# Side-chain swaps in a minibinder against ribosomal protein uS8

The starting design is a 63-residue, three-helix minibinder modelled against the small ribosomal subunit protein uS8. Nothing here is measured in a lab: the structures are predictions, and each outcome is a computed ranking of the interface.

Target sequence: MSVDTLSSAMIAIRNAEMIGKERCEVMATKLVGNVLKVMKNHGYIKGYEFVKEGIRSKFVVELTGNINNCGAIRPRFSSKVTEYEKYERRYLPARDFGILIVSTTKGVMSQKEARELGLGGVLLAFVY

Starting binder sequence: QSEERRERIRARFRKHMRARFLELIENNPAFREKFGEEYDNDPNFMDDMIERKFESMMRRYGQ

A model of the two together, with the target as the first chain:
Amino acid sequence: MSVDTLSSAMIAIRNAEMIGKERCEVMATKLVGNVLKVMKNHGYIKGYEFVKEGIRSKFVVELTGNINNCGAIRPRFSSKVTEYEKYERRYLPARDFGILIVSTTKGVMSQKEARELGLGGVLLAFVY
Amino acid sequence: QSEERRERIRARFRKHMRARFLELIENNPAFREKFGEEYDNDPNFMDDMIERKFESMMRRYGQ
Repeated sequence: MSVDTLSSAMIAIRNAEMIGKERCEVMATKLVGNVLKVMKNHGYIKGYEFVKEGIRSKFVVELTGNINNCGAIRPRFSSKVTEYEKYERRYLPARDFGILIVSTTKGVMSQKEARELGLGGVLLAFVY
Repeated sequence: QSEERRERIRARFRKHMRARFLELIENNPAFREKFGEEYDNDPNFMDDMIERKFESMMRRYGQ
């Protein structure tokens, strides 16, 4: 009975990409939507559409084949701007490969954007 | 130095992707349906697939 919908969504996307599906469905929450927006803006997905289906809502995610791996980061570590490199090394193949998705006071964004803005944040996910 | 970095990235990528492949082939029916026969009949299938994914990733990131 997991209630971590972000982890479930990232696993569903990763698994769909490994099979080569053109789309997948994930449970819609505001957090998941914010993460999907970052992924779209960085070219990891084509887009996503909110669909209300009975009493449940979902995102239909259009896939590009551009994701080799993705997942939620657990626990959700708080990171200073100066610490992003440590987490890049931990979760990505190399510092410049892929992105970390972080929640900052100015919204959910990649660690690249957060670094440019001088913002620390809470680590949510990785994608490469 | 550049080749050493590339080999470190390859090793790290392969480690994670092998773990993922093995989890899926064992636990995901759609993945096993798509890749199971090739995996069972070719001992190099997994590593060849992962190497192709590594090369594609390196091209995408300009490496």

On binder helix 1, Ile9 rests against target Ala94 and Phe97, while Arg12 hydrogen-bonds to the target backbone at Arg89, Arg90 and Leu92. Binder Phe13 lies on target Asn68 and Tyr128. Further along, binder Met17 and Leu24 meet target Met18, and binder Arg20 sits beside target Arg14.

Helix 2 brings binder Phe31 and Lys34 onto target Ile19. On helix 3, binder Arg60 reaches target Tyr44 and Asn66, while binder Met57, Met58 and Tyr61, along with the terminal Gln63, gather around target Phe97.

Each mutant is made from the baseline, the best design so far, and ranked against it. All swaps are in the binder.

## 1. Positions 12 and 34

With leucine in place of Arg12 and tryptophan in place of Lys34, the mutant ranks far worse than the start, which remains the baseline. Both original side chains donate hydrogen bonds to the target backbone, Arg12 around target Arg89 and Lys34 at target Ile19. Leucine has no donor, and tryptophan is much bulkier and less flexible than lysine. The mutant has no reliable predicted placement, however, and the effects of the two swaps cannot be separated.

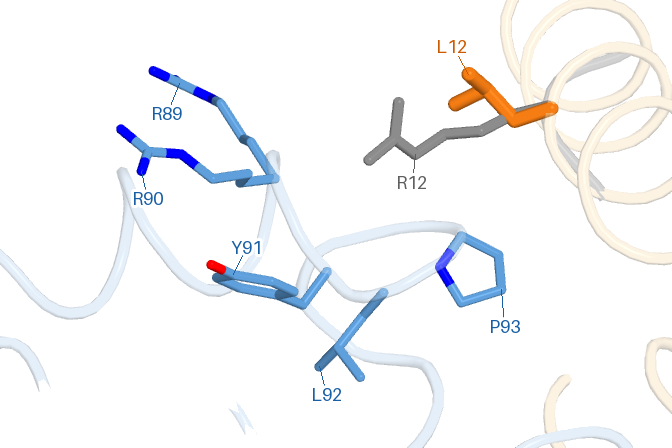
Leucine (orange) in place of Arg12 (gray), overlaid on the earlier design's pose beside target Arg89 to Pro93 (blue). The close-ups each come from a single predicted structure, whose polar contacts are dashed; the text follows the consensus of the predictions, so the two can differ.

## 2. Position 60

Phenylalanine in place of Arg60 ranks far better and becomes the baseline. On helix 3, the arginine lies against target Tyr44 and Asn66 and hydrogen-bonds to the latter's backbone. Phenylalanine gives up that bond but keeps both neighbours, suggesting that a flat, uncharged ring suits this surface more than a flexible cation does.

Nearby contacts shift too. Binder Tyr61 now leans on target Tyr44, binder Met57 replaces Met17 against target Asn68, and binder Phe13 loses touch with target Tyr128.

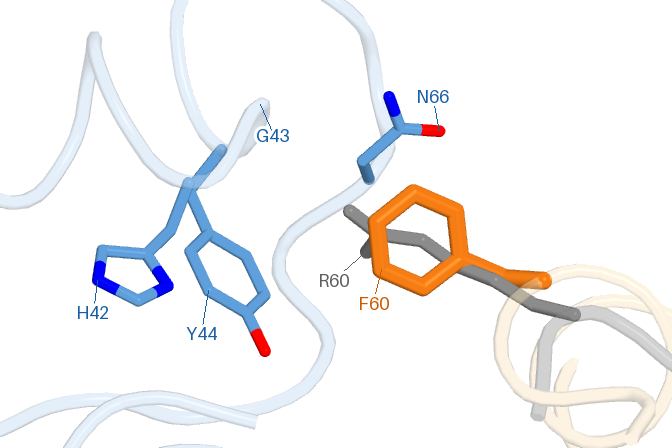
Phenylalanine in place of Arg60, with target His42, Gly43, Tyr44 and Asn66.

## 3. Position 34

Isoleucine in place of Lys34 ranks worse, so lysine stays. The new side chain on helix 2 still touches target Ile19 but cannot hydrogen-bond to its backbone, and binder Arg12 also slips off target Pro93. The missing bond is a plausible cause, since lysine offers both a hydrocarbon stem for packing and a polar tip.

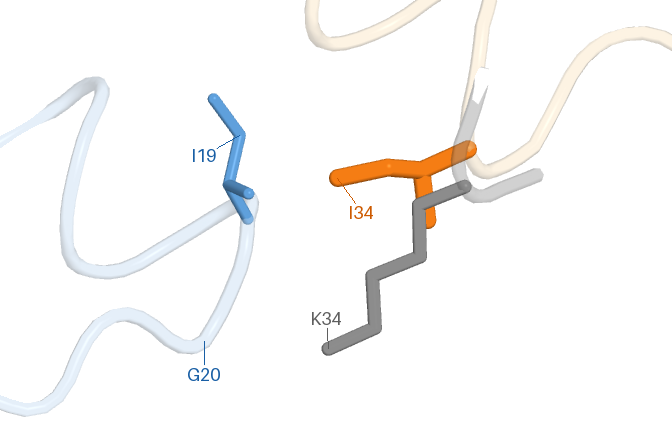
Isoleucine in place of Lys34, beside target Ile19 and Gly20.

## 4. Position 13

The mutant with valine in place of Phe13 ranks far worse and is set aside. In the baseline, the ring extends from helix 1 onto target Asn68. With valine, the prediction settles on no trustworthy arrangement of the complex. A short, branched side chain may be unable to supply the ring's broad, flat face.

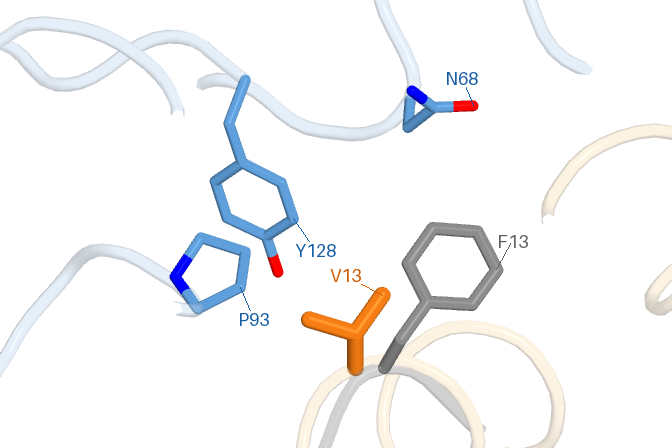
Valine in place of Phe13, overlaid on the earlier design's pose with target Asn68, Pro93 and Tyr128.

## 5. Position 53

Threonine in place of Lys53 ranks far worse, leaving the baseline unchanged. This helix 3 lysine lies against target Met18, and the mutant gives no dependable pose to compare. Threonine is shorter and less comfortable in a helix, so lost reach or a weakened helix could be responsible.

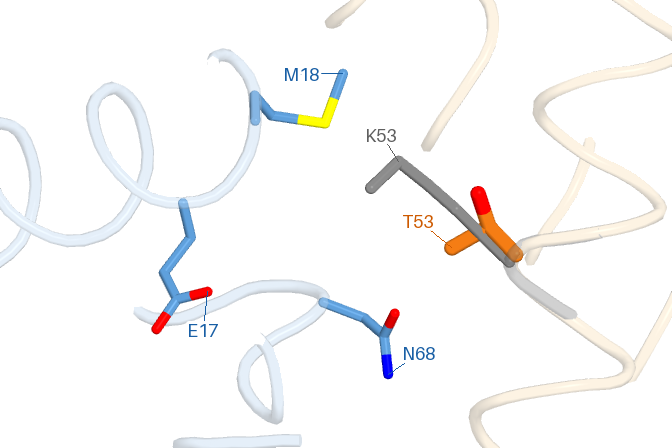
Threonine in place of Lys53, overlaid on the earlier design's pose with target Glu17, Met18 and Asn68.

## 6. Position 13

With tryptophan in place of Phe13, the design ranks far worse, and phenylalanine is retained. The docking becomes too uncertain to say what happens to the contact with target Asn68. Since both a smaller side chain and a larger aromatic one fare badly, the site probably depends on a particular size and shape.

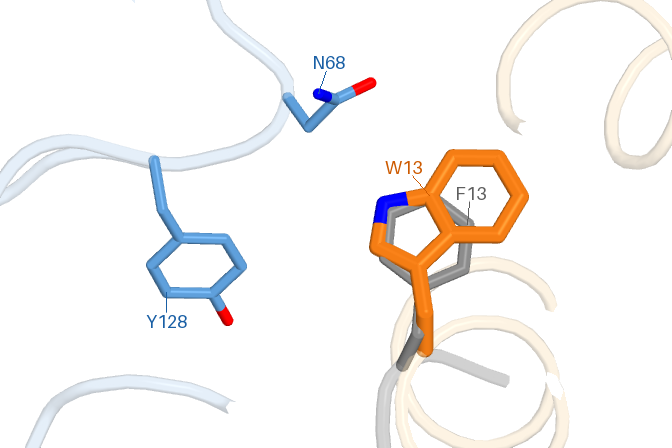
Tryptophan in place of Phe13, with target Asn68 and Tyr128.

## 7. Position 31

Proline in place of Phe31 ranks far worse and is dropped. The phenylalanine covers target Met18 and Ile19, a hydrophobic patch on a target helix, whereas the mutant cannot be placed with confidence. Proline removes both the ring and a backbone amide hydrogen, so it may uncover the patch and distort binder helix 2 at once.

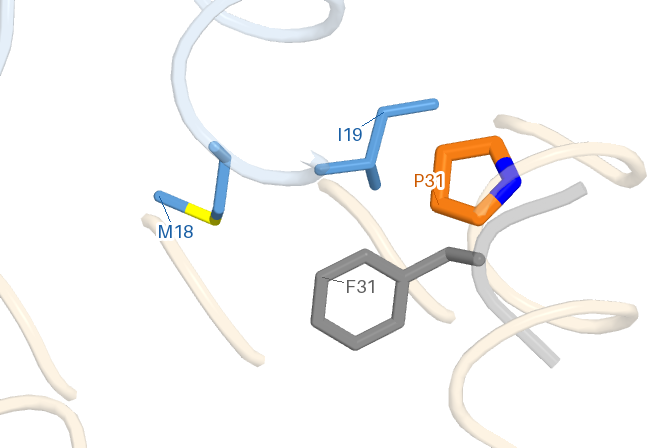
Proline in place of Phe31, with target Met18 and Ile19.

## 8. Position 20

With leucine in place of Arg20, the mutant ranks far better and takes over as the baseline, carrying Phe60 with it. The arginine on helix 1 touches target Arg14 and Met18, which puts its positive charge close to that of the target arginine. Leucine keeps both contacts without the charge, so relief of repulsion is a likely explanation.

Elsewhere, binder Phe13 regains target Tyr128, and binder Met17 returns to target Asn68 as binder Met57 leaves it.

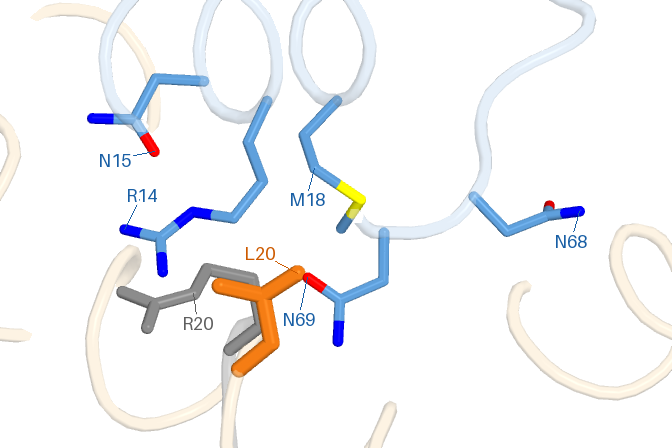
Leucine in place of Arg20, with target Arg14, Asn15, Met18, Asn68 and Asn69.

## 9. Position 5

Glutamate in place of Arg5 ranks about the same and is not adopted. In the baseline, this arginine near the start of helix 1 forms a salt bridge with target Asp96. Glutamate makes no lasting contact with the target. Because even a charge reversal is tolerated, the bridge appears to contribute little.

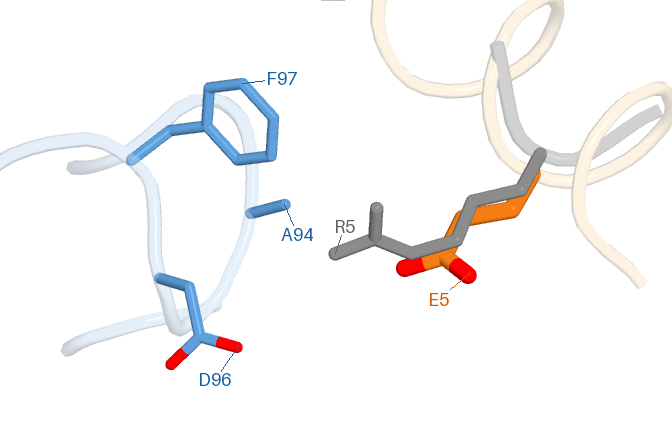
Glutamate in place of Arg5, with target Ala94, Asp96 and Phe97.

## 10. Position 13

Isoleucine in place of Phe13 ranks far worse, so the baseline holds. Isoleucine keeps the ring's partners, target Asn68 and Tyr128, and adds target Pro93 and Phe97. The wider interface rearranges: binder His16 hydrogen-bonds to the backbone of target Asn68 and touches target Asn69, and binder Phe21 replaces Met17 on target Met18. Binder Lys34 and Gln63 lose their packing against target Ile19 and Phe97, respectively.

These contacts do not readily explain so large a drop. Taken with valine and tryptophan, the result suggests that phenylalanine's shape is what matters.

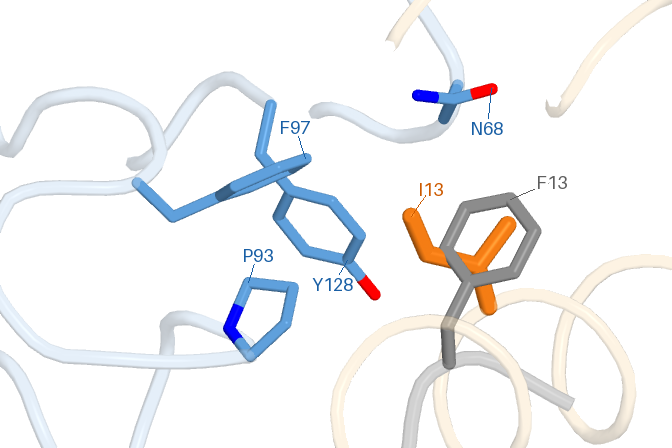
Isoleucine in place of Phe13, among target Asn68, Pro93, Phe97 and Tyr128.

## 11. Position 5

Phenylalanine in place of Arg5 leaves the ranking essentially unchanged, and arginine stays. The salt bridge to target Asp96 gives way to a ring contact with target Phe97, while binder Met57 loses its own contact with that residue. This may be an even trade, though the glutamate result suggests that position 5 simply has little influence.

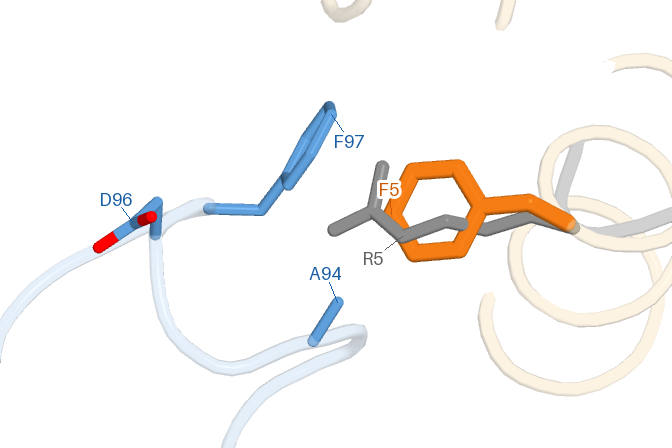
Phenylalanine in place of Arg5, with target Ala94, Asp96 and Phe97.

## 12. Position 9

Valine in place of Ile9 ranks roughly level with the baseline and is not carried forward. Isoleucine spans target Ala94 and Phe97 from helix 1, whereas valine, one carbon smaller, reaches only the phenylalanine. The alanine contact seems dispensable.

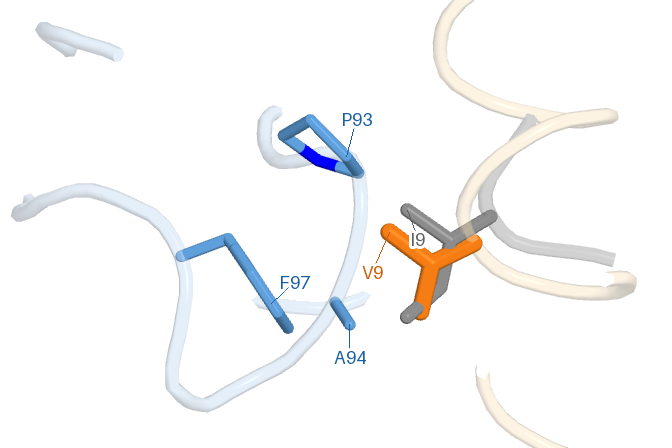
Valine in place of Ile9, with target Pro93, Ala94 and Phe97.

## 13. Positions 1 and 12

The mutant with methionine in place of Gln1 and tryptophan in place of Arg12 ranks better, and both swaps enter the baseline. At the binder's N terminus, glutamine has no stable partner, while methionine reaches target Phe97. On helix 1, the arginine's hydrogen bonds to the backbone of target Arg89 and Leu92 give way to an indole ring lying against target Tyr91, Leu92, Pro93 and Tyr128.

That largely nonpolar patch plausibly suits a broad ring. Both swaps add hydrophobic contact, though, and neither can be credited alone.

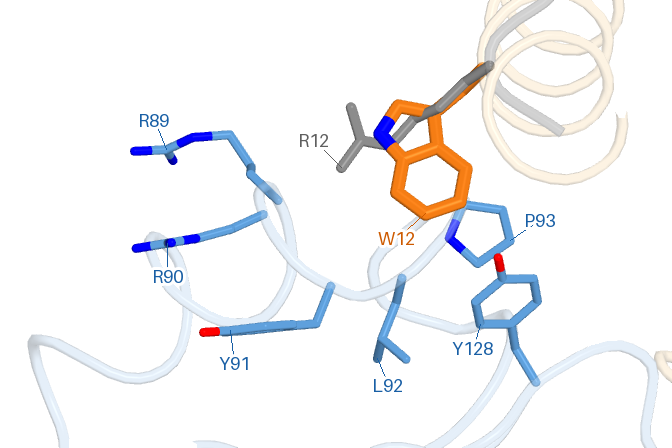
Tryptophan in place of Arg12, with target Arg89 to Pro93 and Tyr128.

## 14. Positions 17 and 58

Glutamine in place of Met17, together with isoleucine in place of Met58, ranks about the same, and neither swap is kept. On helix 1, packing against target Met18 and Asn68 is exchanged for a hydrogen bond to the latter's backbone. On helix 3, isoleucine preserves the contact with target Phe97. Binder Met1 leaves that ring, and binder Arg5 bridges to target Asp96. Each swap may be neutral, or their effects may cancel.

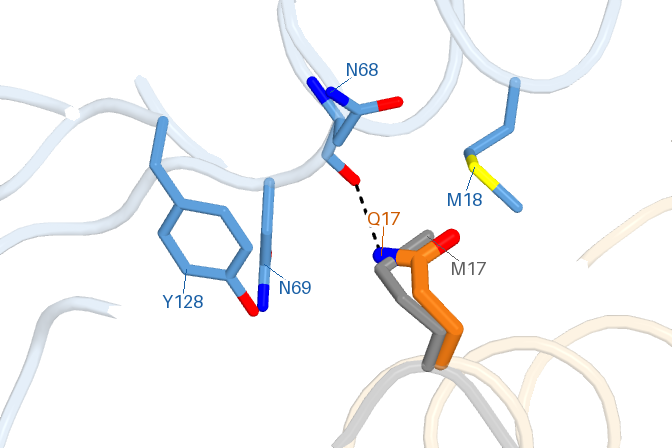
Glutamine in place of Met17, with target Met18, Asn68, Asn69 and Tyr128.

## 15. Position 60

Tryptophan in place of Phe60 makes no appreciable difference to the ranking, so phenylalanine remains. The larger ring still rests on target Tyr44 and Asn66 and extends to target Gly43. This site seems to have room for either aromatic side chain, with no evident reward for the extra reach.

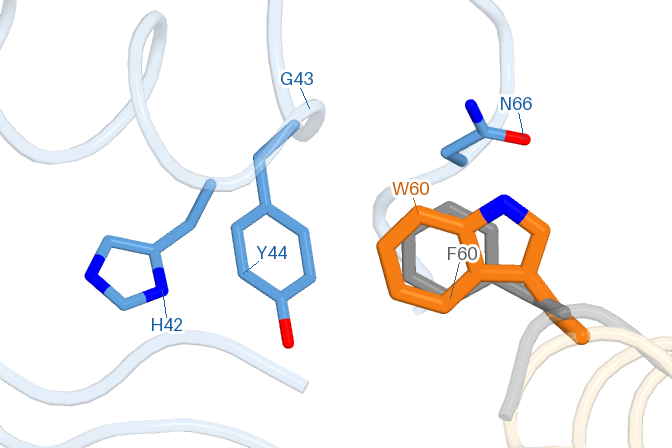
Tryptophan in place of Phe60, with target His42, Gly43, Tyr44 and Asn66.

## 16. Position 12

With phenylalanine in place of Trp12, the mutant ranks on a par with the baseline, which keeps tryptophan. Phenylalanine meets the same target Tyr91, Leu92, Pro93 and Tyr128 and adds target Arg90, while binder Ile9 picks up target Pro93. A single ring apparently covers this patch about as well as the indole.

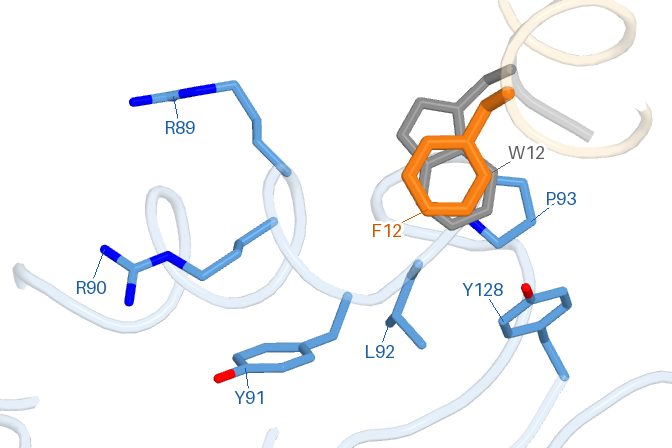
Phenylalanine in place of Trp12, with target Arg89 to Pro93 and Tyr128.

## 17. Position 61

Aspartate in place of Tyr61 ranks about the same, and the baseline stands. The helix 3 tyrosine hydrogen-bonds to target Tyr44 and the backbone of target Gly98, and lies against both residues and target Phe97. Aspartate retains only the Phe97 contact and the backbone bond.

Gains elsewhere may compensate: binder Arg5 pairs with target Asp96, binder Trp12 hydrogen-bonds to the backbone of target Arg89, and binder Leu20 touches target Asn69.

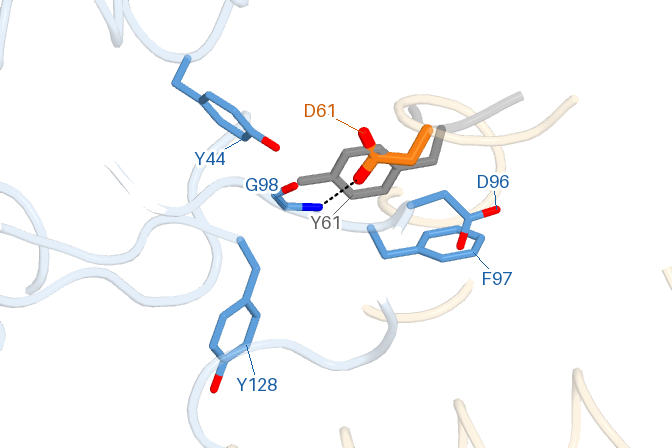
Aspartate in place of Tyr61, with target Tyr44, Asp96, Phe97, Gly98 and Tyr128.

## The final design

The best design overall is mutant 13, which differs from the start by Met1, Trp12, Leu20 and Phe60. It ranks far better than the starting design, and its interface is predicted with confidence.

Final binder sequence: MSEERRERIRAWFRKHMRALFLELIENNPAFREKFGEEYDNDPNFMDDMIERKFESMMRFYGQ

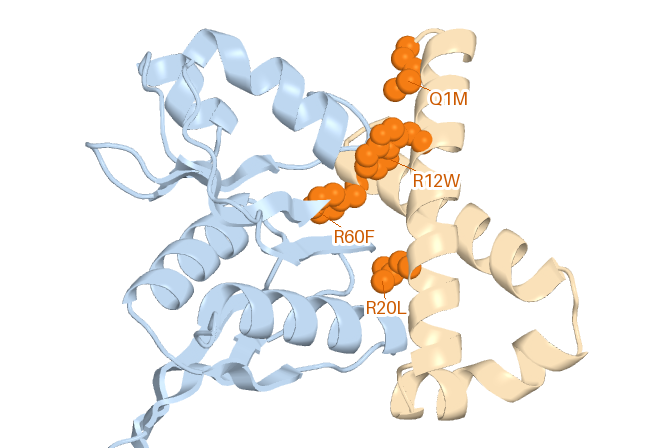
The whole final complex, with the target in pale blue, the binder in pale orange and the side chains that differ from the start as orange spheres.

## What uS8 wants from a binder

The predictions most clearly favor uncharged packing at two binder positions. Position 20 does well with leucine against target Arg14 and Met18, and position 60 with phenylalanine or tryptophan against target Tyr44 and Asn66. Either ring also suits binder position 12, over target Tyr91, Leu92, Pro93 and Tyr128, although the gain over arginine is seen only alongside binder Met1.

They also favor keeping binder Phe13 against target Asn68 and Tyr128, binder Phe31 over target Met18 and Ile19, and the long side chain of binder Lys53 beside target Met18. At binder position 34, they prefer lysine, which can both pack against target Ile19 and hydrogen-bond to its backbone. The region around target Phe97 looks more forgiving, since the swaps tried at binder positions 5, 9 and 61, and at 58 together with 17, hardly move the ranking.

The choices to avoid in the binder, by these predictions, are arginine at 20 or 60, valine, isoleucine or tryptophan at 13, proline at 31, isoleucine at 34 and threonine at 53. Hydrophobicity alone does not appear to be enough: the favored side chains also match the shape, charge and backbone groups of the surface they face.